Designing a nanobody against a Sphingomonas cystatin domain

How can one binder cover a greasy patch while satisfying the charges and exposed backbone around it? That is the problem posed by this site on a cystatin domain-containing protein from an unclassified Sphingomonas. Nothing here has been tested at the bench: the structures and all effects on binding are model predictions.

Target sequence: MRLVLASVAATLMFATAAQAQDAPAPVVGGFSATEATPEVTKAAEFALGELKIPADQLDRVEDVEKQVVAGMNYRFTLVLKDGHKWKVQVWAKLDRSYELTHSEEVHAH

Starting nanobody: QVQLVESGGGLVQAGGSLRLSCAASGSIDNVLYRGWYRQAPGKQRELVAAIDSDGYIYYADSVKGRFTLSRDNAKNTVYLQMNSLKPEDTAVYYCNVYADGSYWGQGTQVTVSS

Co-folded model of the target and the binder:
């Protein structure tokens, strides 16, 4: 019983996080373009770590957007020094932890 | 040290209005957004409305058209005007600043009677 309660609590927390991937209706709080601020840089470093890409292989980020949720969603393109690109989305949660919620390698040159 | 102080909560009949205020004292660098969350008994805390640093405003679908978020930068205060209140709006309302961390007020109770 006690172990089940702990598992249920963890499951509920993850289910709540999964709902955050469905961004709120875009009428007011959709994605909007933004600059590559220090907060975006932190999100990019997190995404590189999750993709197992060394940070020194990053050339720049492009097409940066943000969206207010419970926390903040950031999406952007990682442009690597070798020309490979990754489209990623990172959820910066209310406790300032991160989760990589989407990643897609763009076809290389 | 940043403190957030809510005021304006209370008991109101359905269809009525309340205006919540949240004054911030101290300084917070790199504010990403300010706004309001609410938590009803037995429910998870949910985002109600927020304004980001570019002035873009988010409203939850359940309050859109009834609630209006505004700010007074000179007073470092955000307001939530709540109109056409429903019993479902009954909750503790929390002021929130999202920056290098999440900063929260103590909460103010809003109770809407039928």
């Amino acid at each position: 019983m006690r172990l089940v309660l702990a598992s249920v609590a963890a499951t509920l927390m993850f289910a709540t996080a999964a709902q955050a991937q469905d961004a709120p209706a875009p009428v007011v709080g959709g994605f909007s373009a933004t600059e590559a601020t220090p907060e975006v840089t932190k999100a990019a470093e997190f995404a590189l770590g999750e993709l197992k890409i060394p940070a020194d292989q990053l050339d720049r980020v492009e097409d940066v957007e943000k969206q207010v949720v419970a926390g903040m969603n950031y999406r952007f393109t990682l442009v690597l020094k070798d020309g490979h690109k990754w489209k990623v989305q990172v959820w910066a949660k209310l406790d300032r932890s991160y989760e990589l919620t989407h990643s897609e390698e763009v076809h290389a040159h | 040290q940043v403190q957030l102080v809510e005021s304006g909560g209370g008991l109101v009949q359905a269809g009525g209005s309340l205006r919540l205020s949240c004054a911030a004292s101290g300084s917070i660098d790199n504010v990403l957004y300010r706004g309001w969350y609410r938590q009803a008994p037995g429910k998870q805390r949910e985002l109600v409305a927020a304004i980001d640093s570019d002035g873009y405003i988010y409203y939850a679908d359940s309050v859109k058209g009834r609630f209006t978020l505004s700010r007074d930068n000179a007073k470092n205060t955000v307001y939530l005007q709540m109109n056409s209140l429903k019993p479902e709006d009954t909750a503790v309302y929390y002021c929130n600043v999202y920056a290098d961390g999440s900063y929260w007020g103590q909460g103010t109770q809003v109770t809407v009677s039928s």

Numbering runs sequentially along each chain, not by an antibody scheme, and residues belong to the nanobody unless marked as the target's. Each round alters the current lead, initially the starting design, and is judged against it. Substitutions carry forward only when their variant takes the lead.

1. In CDR2, D52 forms a salt bridge with target K66, and Y56 grazes target V27. What does D52Y/Y56T do? It is expected to hurt badly. The model finds no reliable way to dock the variant. Losing the carboxylate opposite the lysine is a plausible cause, though either substitution could contribute.

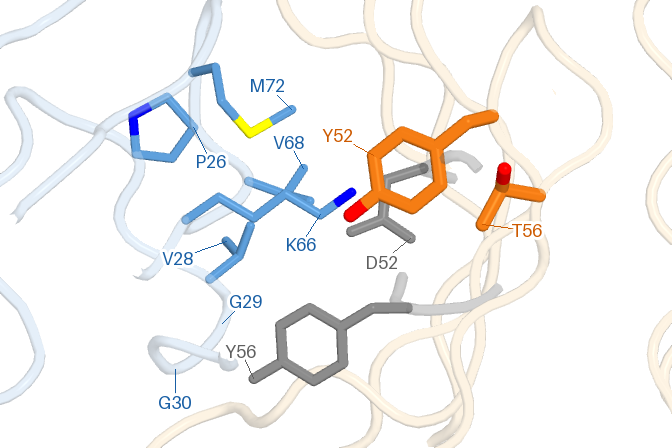
D52Y/Y56T near target K66 and V68, with old side chains gray, new ones orange and target residues blue. Here and below, any dashes link polar atoms that lie close in one sampled model; the text counts only contacts that most of the models share.

2. L32 in CDR1 rests against target E39. Y98 in CDR3 lies against target G71, K93, L94 and R96, hydrogen-bonding to R96 and the backbone of A92 and K93. How does L32R/Y98F fare? The pair is expected to hurt. R32 meets target E39 without a salt bridge, while F98 stays in place but lacks the hydrogen bonds. Their effects cannot be separated.

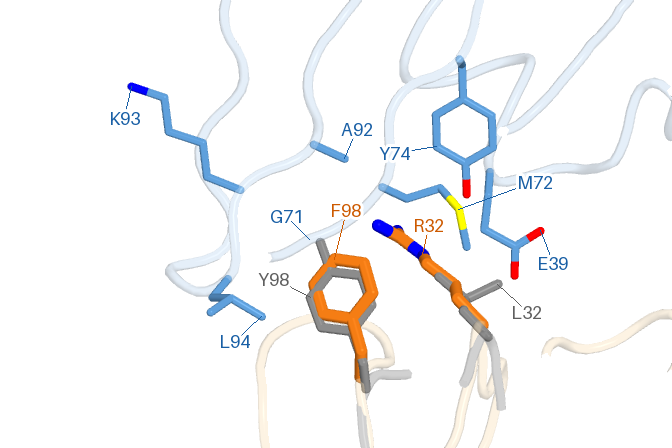
L32R/Y98F with target E39, A92, K93 and L94.

3. What about L32A/D52L/Y98F, which alters the contacts with target E39, K66 and the A92–R96 stretch together? This is expected to hurt severely, and no dependable complex emerges. Leucine, like tyrosine before it, cannot pair with the lysine's charge, but it is only one of three suspects.

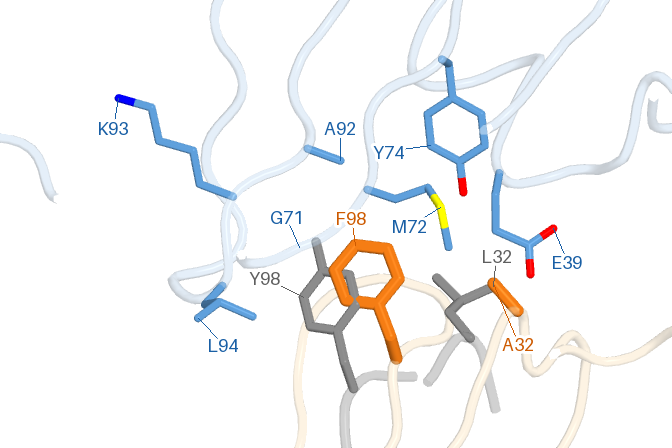
L32A and Y98F with target E39, G71 and K93.

4. L32K/Y56F/Y98F changes the residues beside target E39, V27 and K93. Does it help? It is expected to hurt considerably. K32 gains a salt bridge to target E39, D100 gains one to target R96, and F56 meets target S32. However, Y98's hydrogen bonds disappear, as does the one from S102 to target L94's backbone. The new charge pairs apparently fail to compensate.

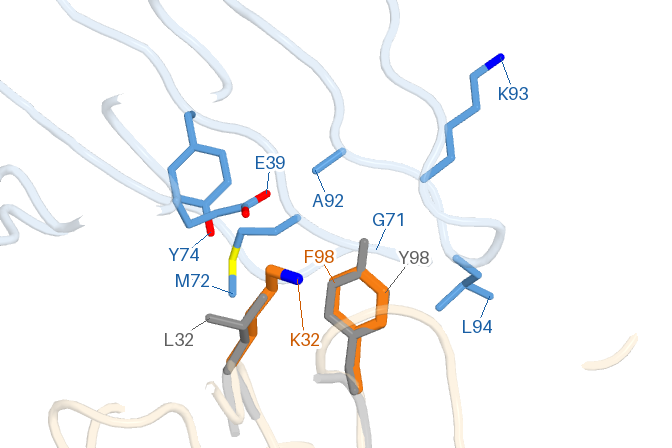
L32K and Y98F, old and new binders overlaid, with target E39, K93 and L94.

5. Y33 covers target V68, G71 and M72, bonding to the backbone of V69 and G71. In CDR3, G101 skims target R96, and S102 bonds to target L94's backbone. What follows from Y33N/G101H/S102N? The trio is expected to help and becomes the current lead. N33 keeps target V68, M72 and the G71 bond, N102 leans on target L94, and H101 finds no lasting partner. Y98 now reaches target M72, perhaps because the smaller N33 leaves room, but no single substitution can claim the gain.

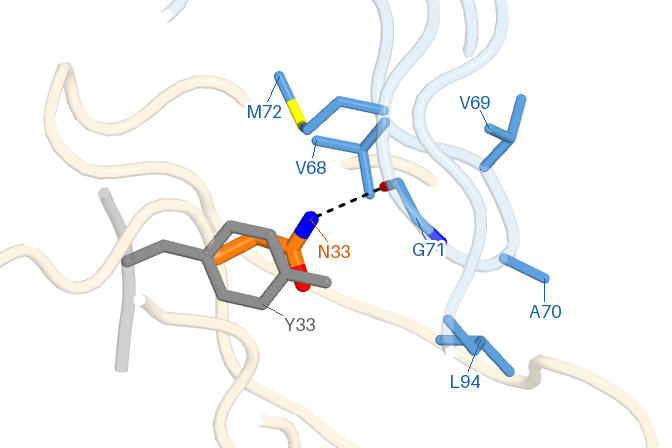
Y33N with target V68, V69, G71 and M72.

6. N33 bonds to target G71, I57 shares a backbone hydrogen bond with target G29, and Y58 lies over target G29 and V68. How does N33Y/I57T/Y58N compare? It is expected to hurt greatly. Y33 regains its earlier contacts, but T57 drops the backbone bond and N58 loses target V68. Y37 also leaves target L94, and Y98 leaves target M72. Reduced nonpolar coverage may be part of the cost.

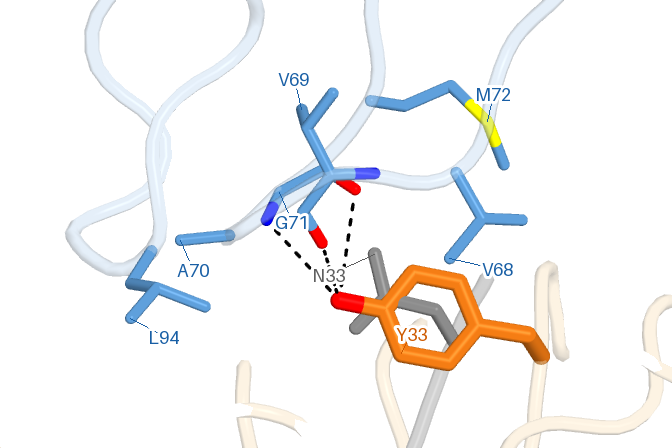
N33Y with target V68, G71, M72 and L94.

7. With Y58 against target G29 and V68, and N102 against target L94, what does Y58D/N102W bring? It is expected to hurt heavily, with the binder's placement left uncertain. A carboxylate probably suits the valine surface poorly, and tryptophan may be too large at 102.

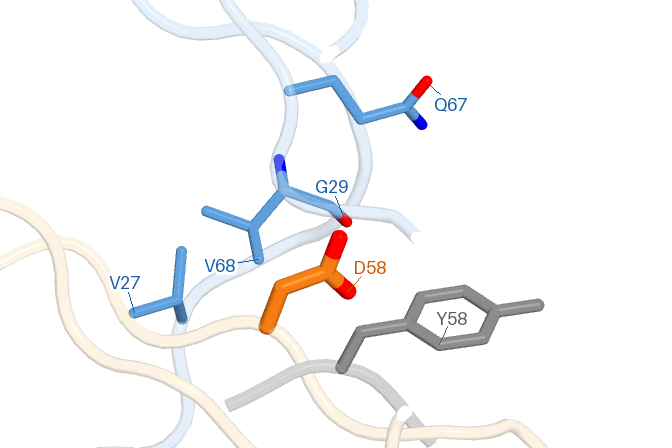
Y58D with target V27, G29 and V68.

8. L32 touches target E39, and N33 touches target V68, G71 and M72. Is L32R/N33Y an improvement? No, it is expected to hurt sharply, and no trustworthy arrangement is found. Both side chains grow, so CDR1 may become crowded, though no contacts are available to confirm this.

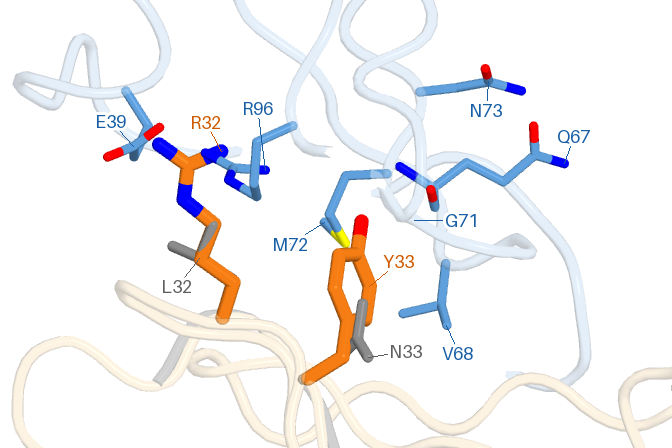
L32R/N33Y overlaid on the earlier complex, with target E39, V68 and M72.

9. In the current lead, Y56 rests on target S32 and N102 on target L94. What happens with Y56H/N102Y? These substitutions are expected to hurt a great deal. The model cannot seat the variant convincingly. A second aromatic at 102 suggests limited space there, although H56 could share the blame.

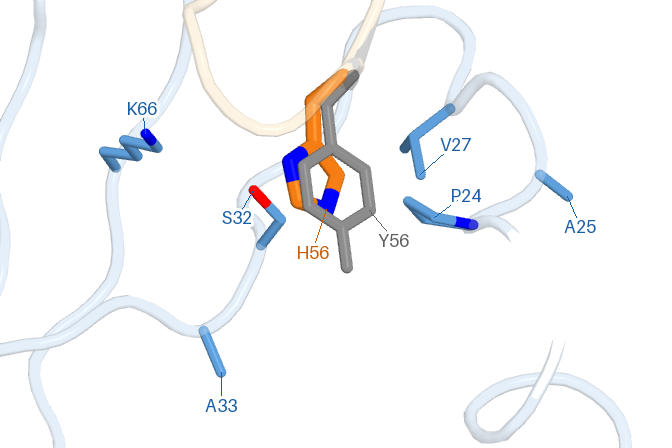
Y56H overlaid on the earlier complex, with target V27, S32 and K66.

10. D52 pairs with target K66 and touches target V68, while Y98 bonds to target A92, K93 and R96. How does D52W/Y98F do? It is expected to hurt badly, leaving the binding mode unresolved. Every replacement of D52 has now coincided with this result, pointing to a need for its charge, its small size or both.

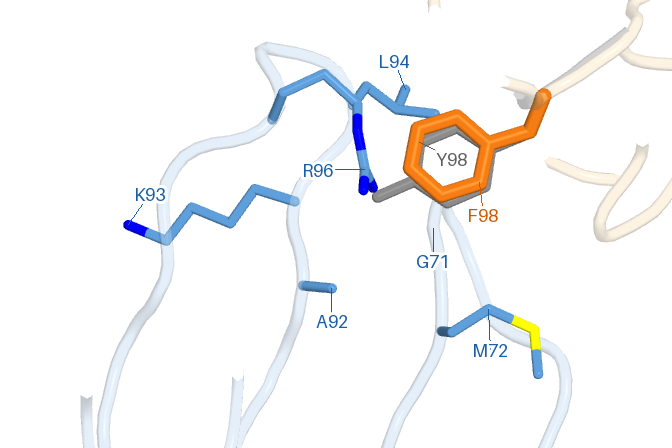
Y98F overlaid on the earlier complex, with target A92, K93 and R96.

11. S53 only brushes target K66, and Y98 is hydrogen-bonded along the target's A92–R96 stretch. What does S53D/Y98F do? It is expected to help, and this variant takes the lead. The binder shifts, and D53 joins D52 and D54 in pairing with target K66. F98 lies against target G71, A92, K93, L94 and R96, and D100 no longer sits close to the like charge of target E39. The added salt bridge is an attractive explanation but is not isolated. Evidently the hydroxyl at 98 is dispensable in this setting.

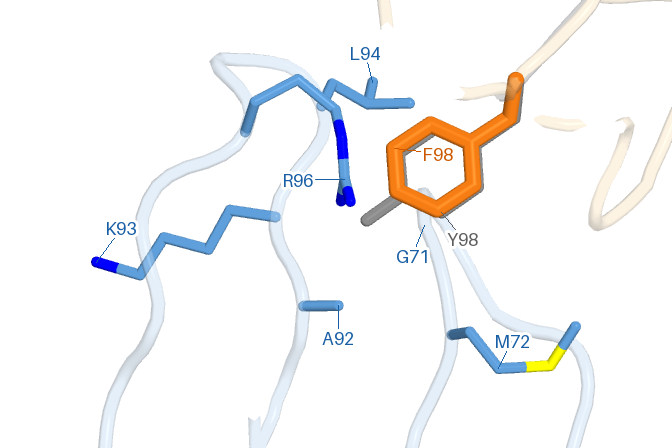
Y98F, old and new binders overlaid, with target G71, A92, L94 and R96.

12. L32 adjoins target E39, and D53 pairs with target K66. What comes of L32R/D53P? It is expected to hurt substantially. In a shifted complex, R32 bridges to target E39 but also approaches positive target R96. P53 has no stable contact, and F98 loses target R96. Repulsion and the missing K66 pairing may outweigh the new bridge.

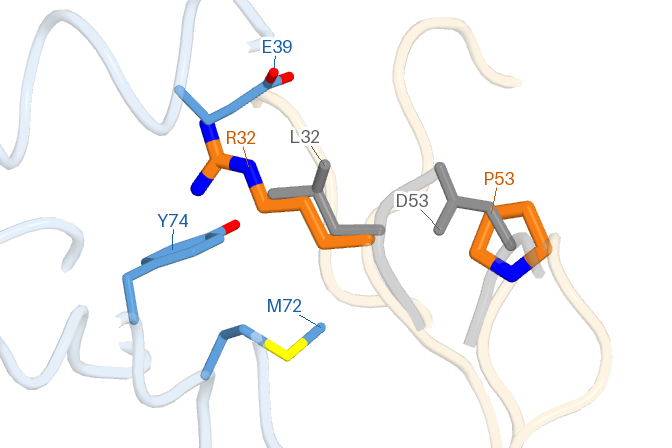
L32R/D53P, old and new binders overlaid, with target E39, M72 and Y74.

13. N33 bonds to target G71, D53 pairs with target K66, and F98 lies along target K93 and L94. What if N33Y/D53S/F98Y restores the starting residues? The reversal is expected to hurt greatly. Both tyrosines recover their hydrogen bonds, but the binder moves, S53 scarcely reaches target K66, and D52, D54 and Y56 each lose a contact. The extra hydrogen bonds seem not to repay the looser CDR2 fit.

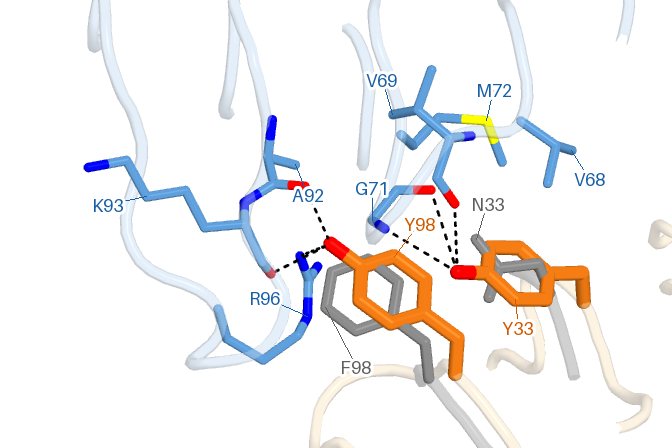
N33Y and F98Y with target V69, G71, A92 and R96.

14. D54 bonds to target T34 and pairs with target K66, while F98 spans target G71, A92, K93, L94 and R96. How does D54E/F98D fare? It is expected to hurt severely. E54 keeps only the salt bridge, D98 has only a bridge to target R96, and N33 loses its backbone bond as the binder shifts. One charge pair is probably a poor substitute for the ring's broad contact.

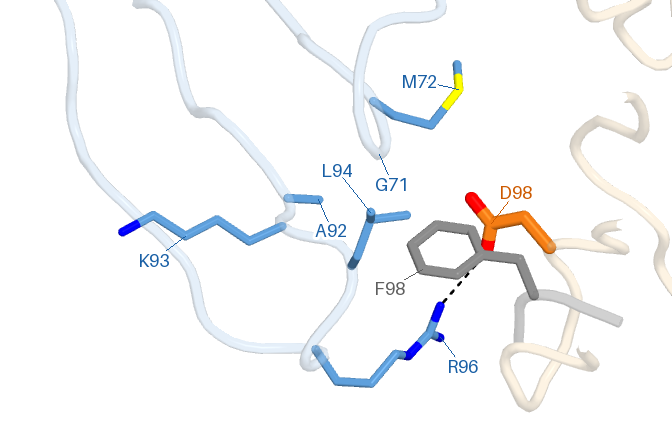
F98D with target G71, K93, L94 and R96.

15. L32 meets target E39, N33 meets target V68, G71 and M72, and A99's backbone bonds to target R96. What is the effect of L32G/N33S/A99R? The set is expected to hurt heavily, and it yields no credible docking. Trimming CDR1 may remove useful surface, and R99 could repel target R96.

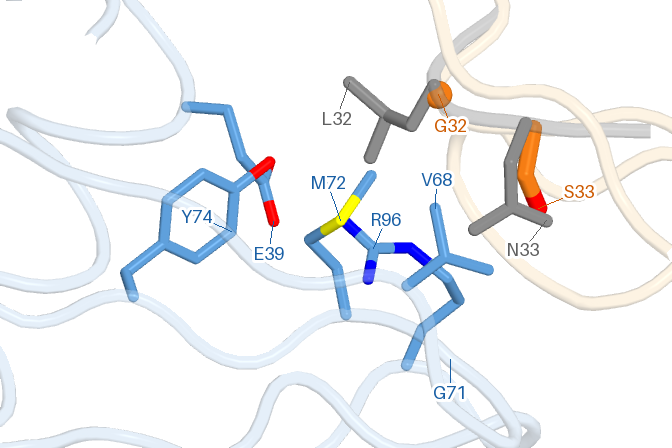
L32G and N33S overlaid on the earlier complex, with target E39, V68 and M72.

16. Y56 lies against target S32, while D100 just reaches target K42 and R96. Does Y56R/D100K help? It is expected to hurt. The binder repositions, with R56 hydrogen-bonding to target S32 and K100's backbone to target R96. These contacts do not explain the decline, though added positive charge near a basic surface might.

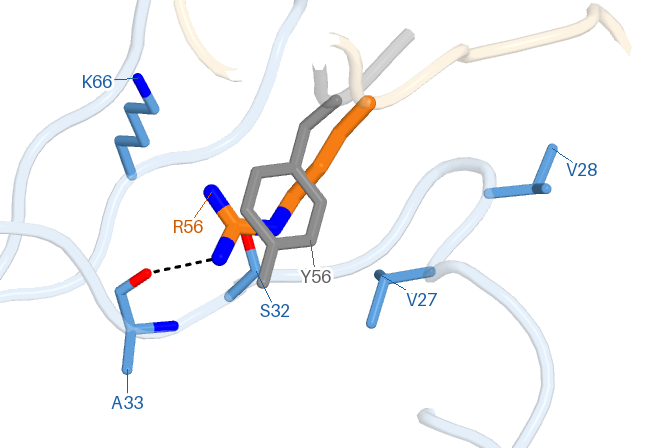
Y56R with target V27, S32 and K66.

17. N102 touches target L94 and bonds to its backbone, and Y56 touches target S32. What about Y56R/N102D? This pair is expected to hurt far more, and no firm placement results. Since Y56R also appears in round 16, suspicion falls on D102, which lacks asparagine's side-chain hydrogen-bond donor and puts a charge beside a leucine.

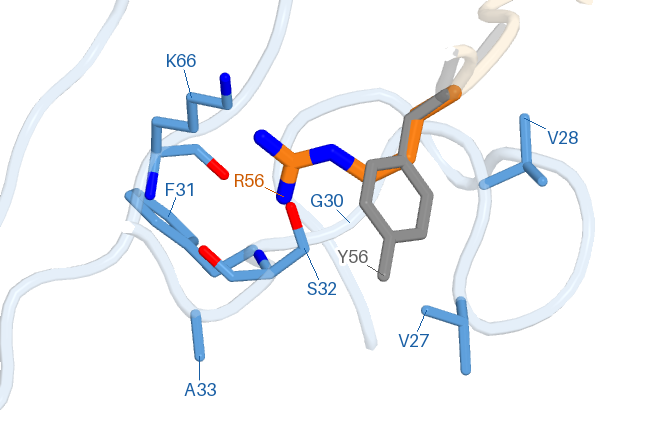
Y56R overlaid on the earlier complex, with target V27, S32 and K66.

18. A50 in CDR2 makes glancing contact with target V68, and Y56 sits on target S32. What does A50P/Y56S do? It is expected to help, making this the current lead. The binder shifts and P50 settles against target V27 and V68, while S56 has no persistent contact and D54 loses its bond to target T34. Proline's nonpolar ring plausibly suits the valines, although serine may also contribute.

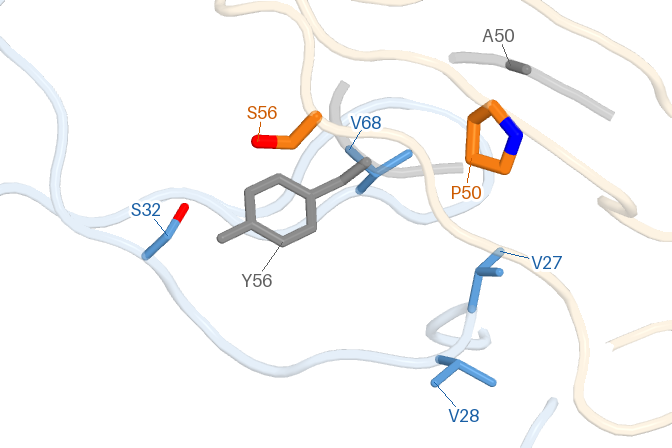
A50P/Y56S with target V27, V28, S32 and V68.

The best design overall carries Y33N/A50P/S53D/Y56S/Y98F/G101H/S102N. It is predicted to bind far better than the start, and its interface is modelled with confidence.

Final nanobody: QVQLVESGGGLVQAGGSLRLSCAASGSIDNVLNRGWYRQAPGKQRELVAPIDDDGSIYYADSVKGRFTLSRDNAKNTVYLQMNSLKPEDTAVYYCNVFADHNYWGQGTQVTVSS

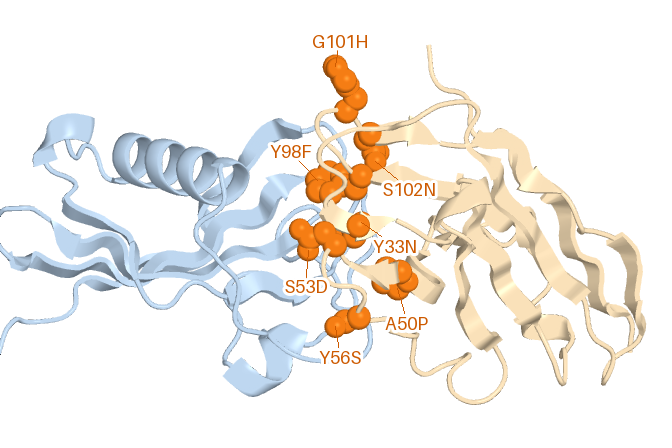
The final complex, target pale blue and binder pale orange, with side chains that differ from the start as orange spheres.

What does this target want? The predictions favor aspartates at 52, 53 and 54 around target K66, and nonpolar surfaces from L47, P50 and Y58 over the target's V27, V68 and V69. They favor an aromatic ring at 98 along target G71 and A92–L94, with backbone bonds from 99 and 100 to target R96. Compact asparagines at 33 and 102 suit the exposed backbone of target G71 and L94, and leucine at 32 remains the preferred neighbor for target E39.

The predictions disfavor variants that replace D52, put positive charge at 32, trade the ring at 58 or 98 for aspartate, or place an aromatic or acid at 102. Because substitutions always came in groups, each of these preferences is an inference.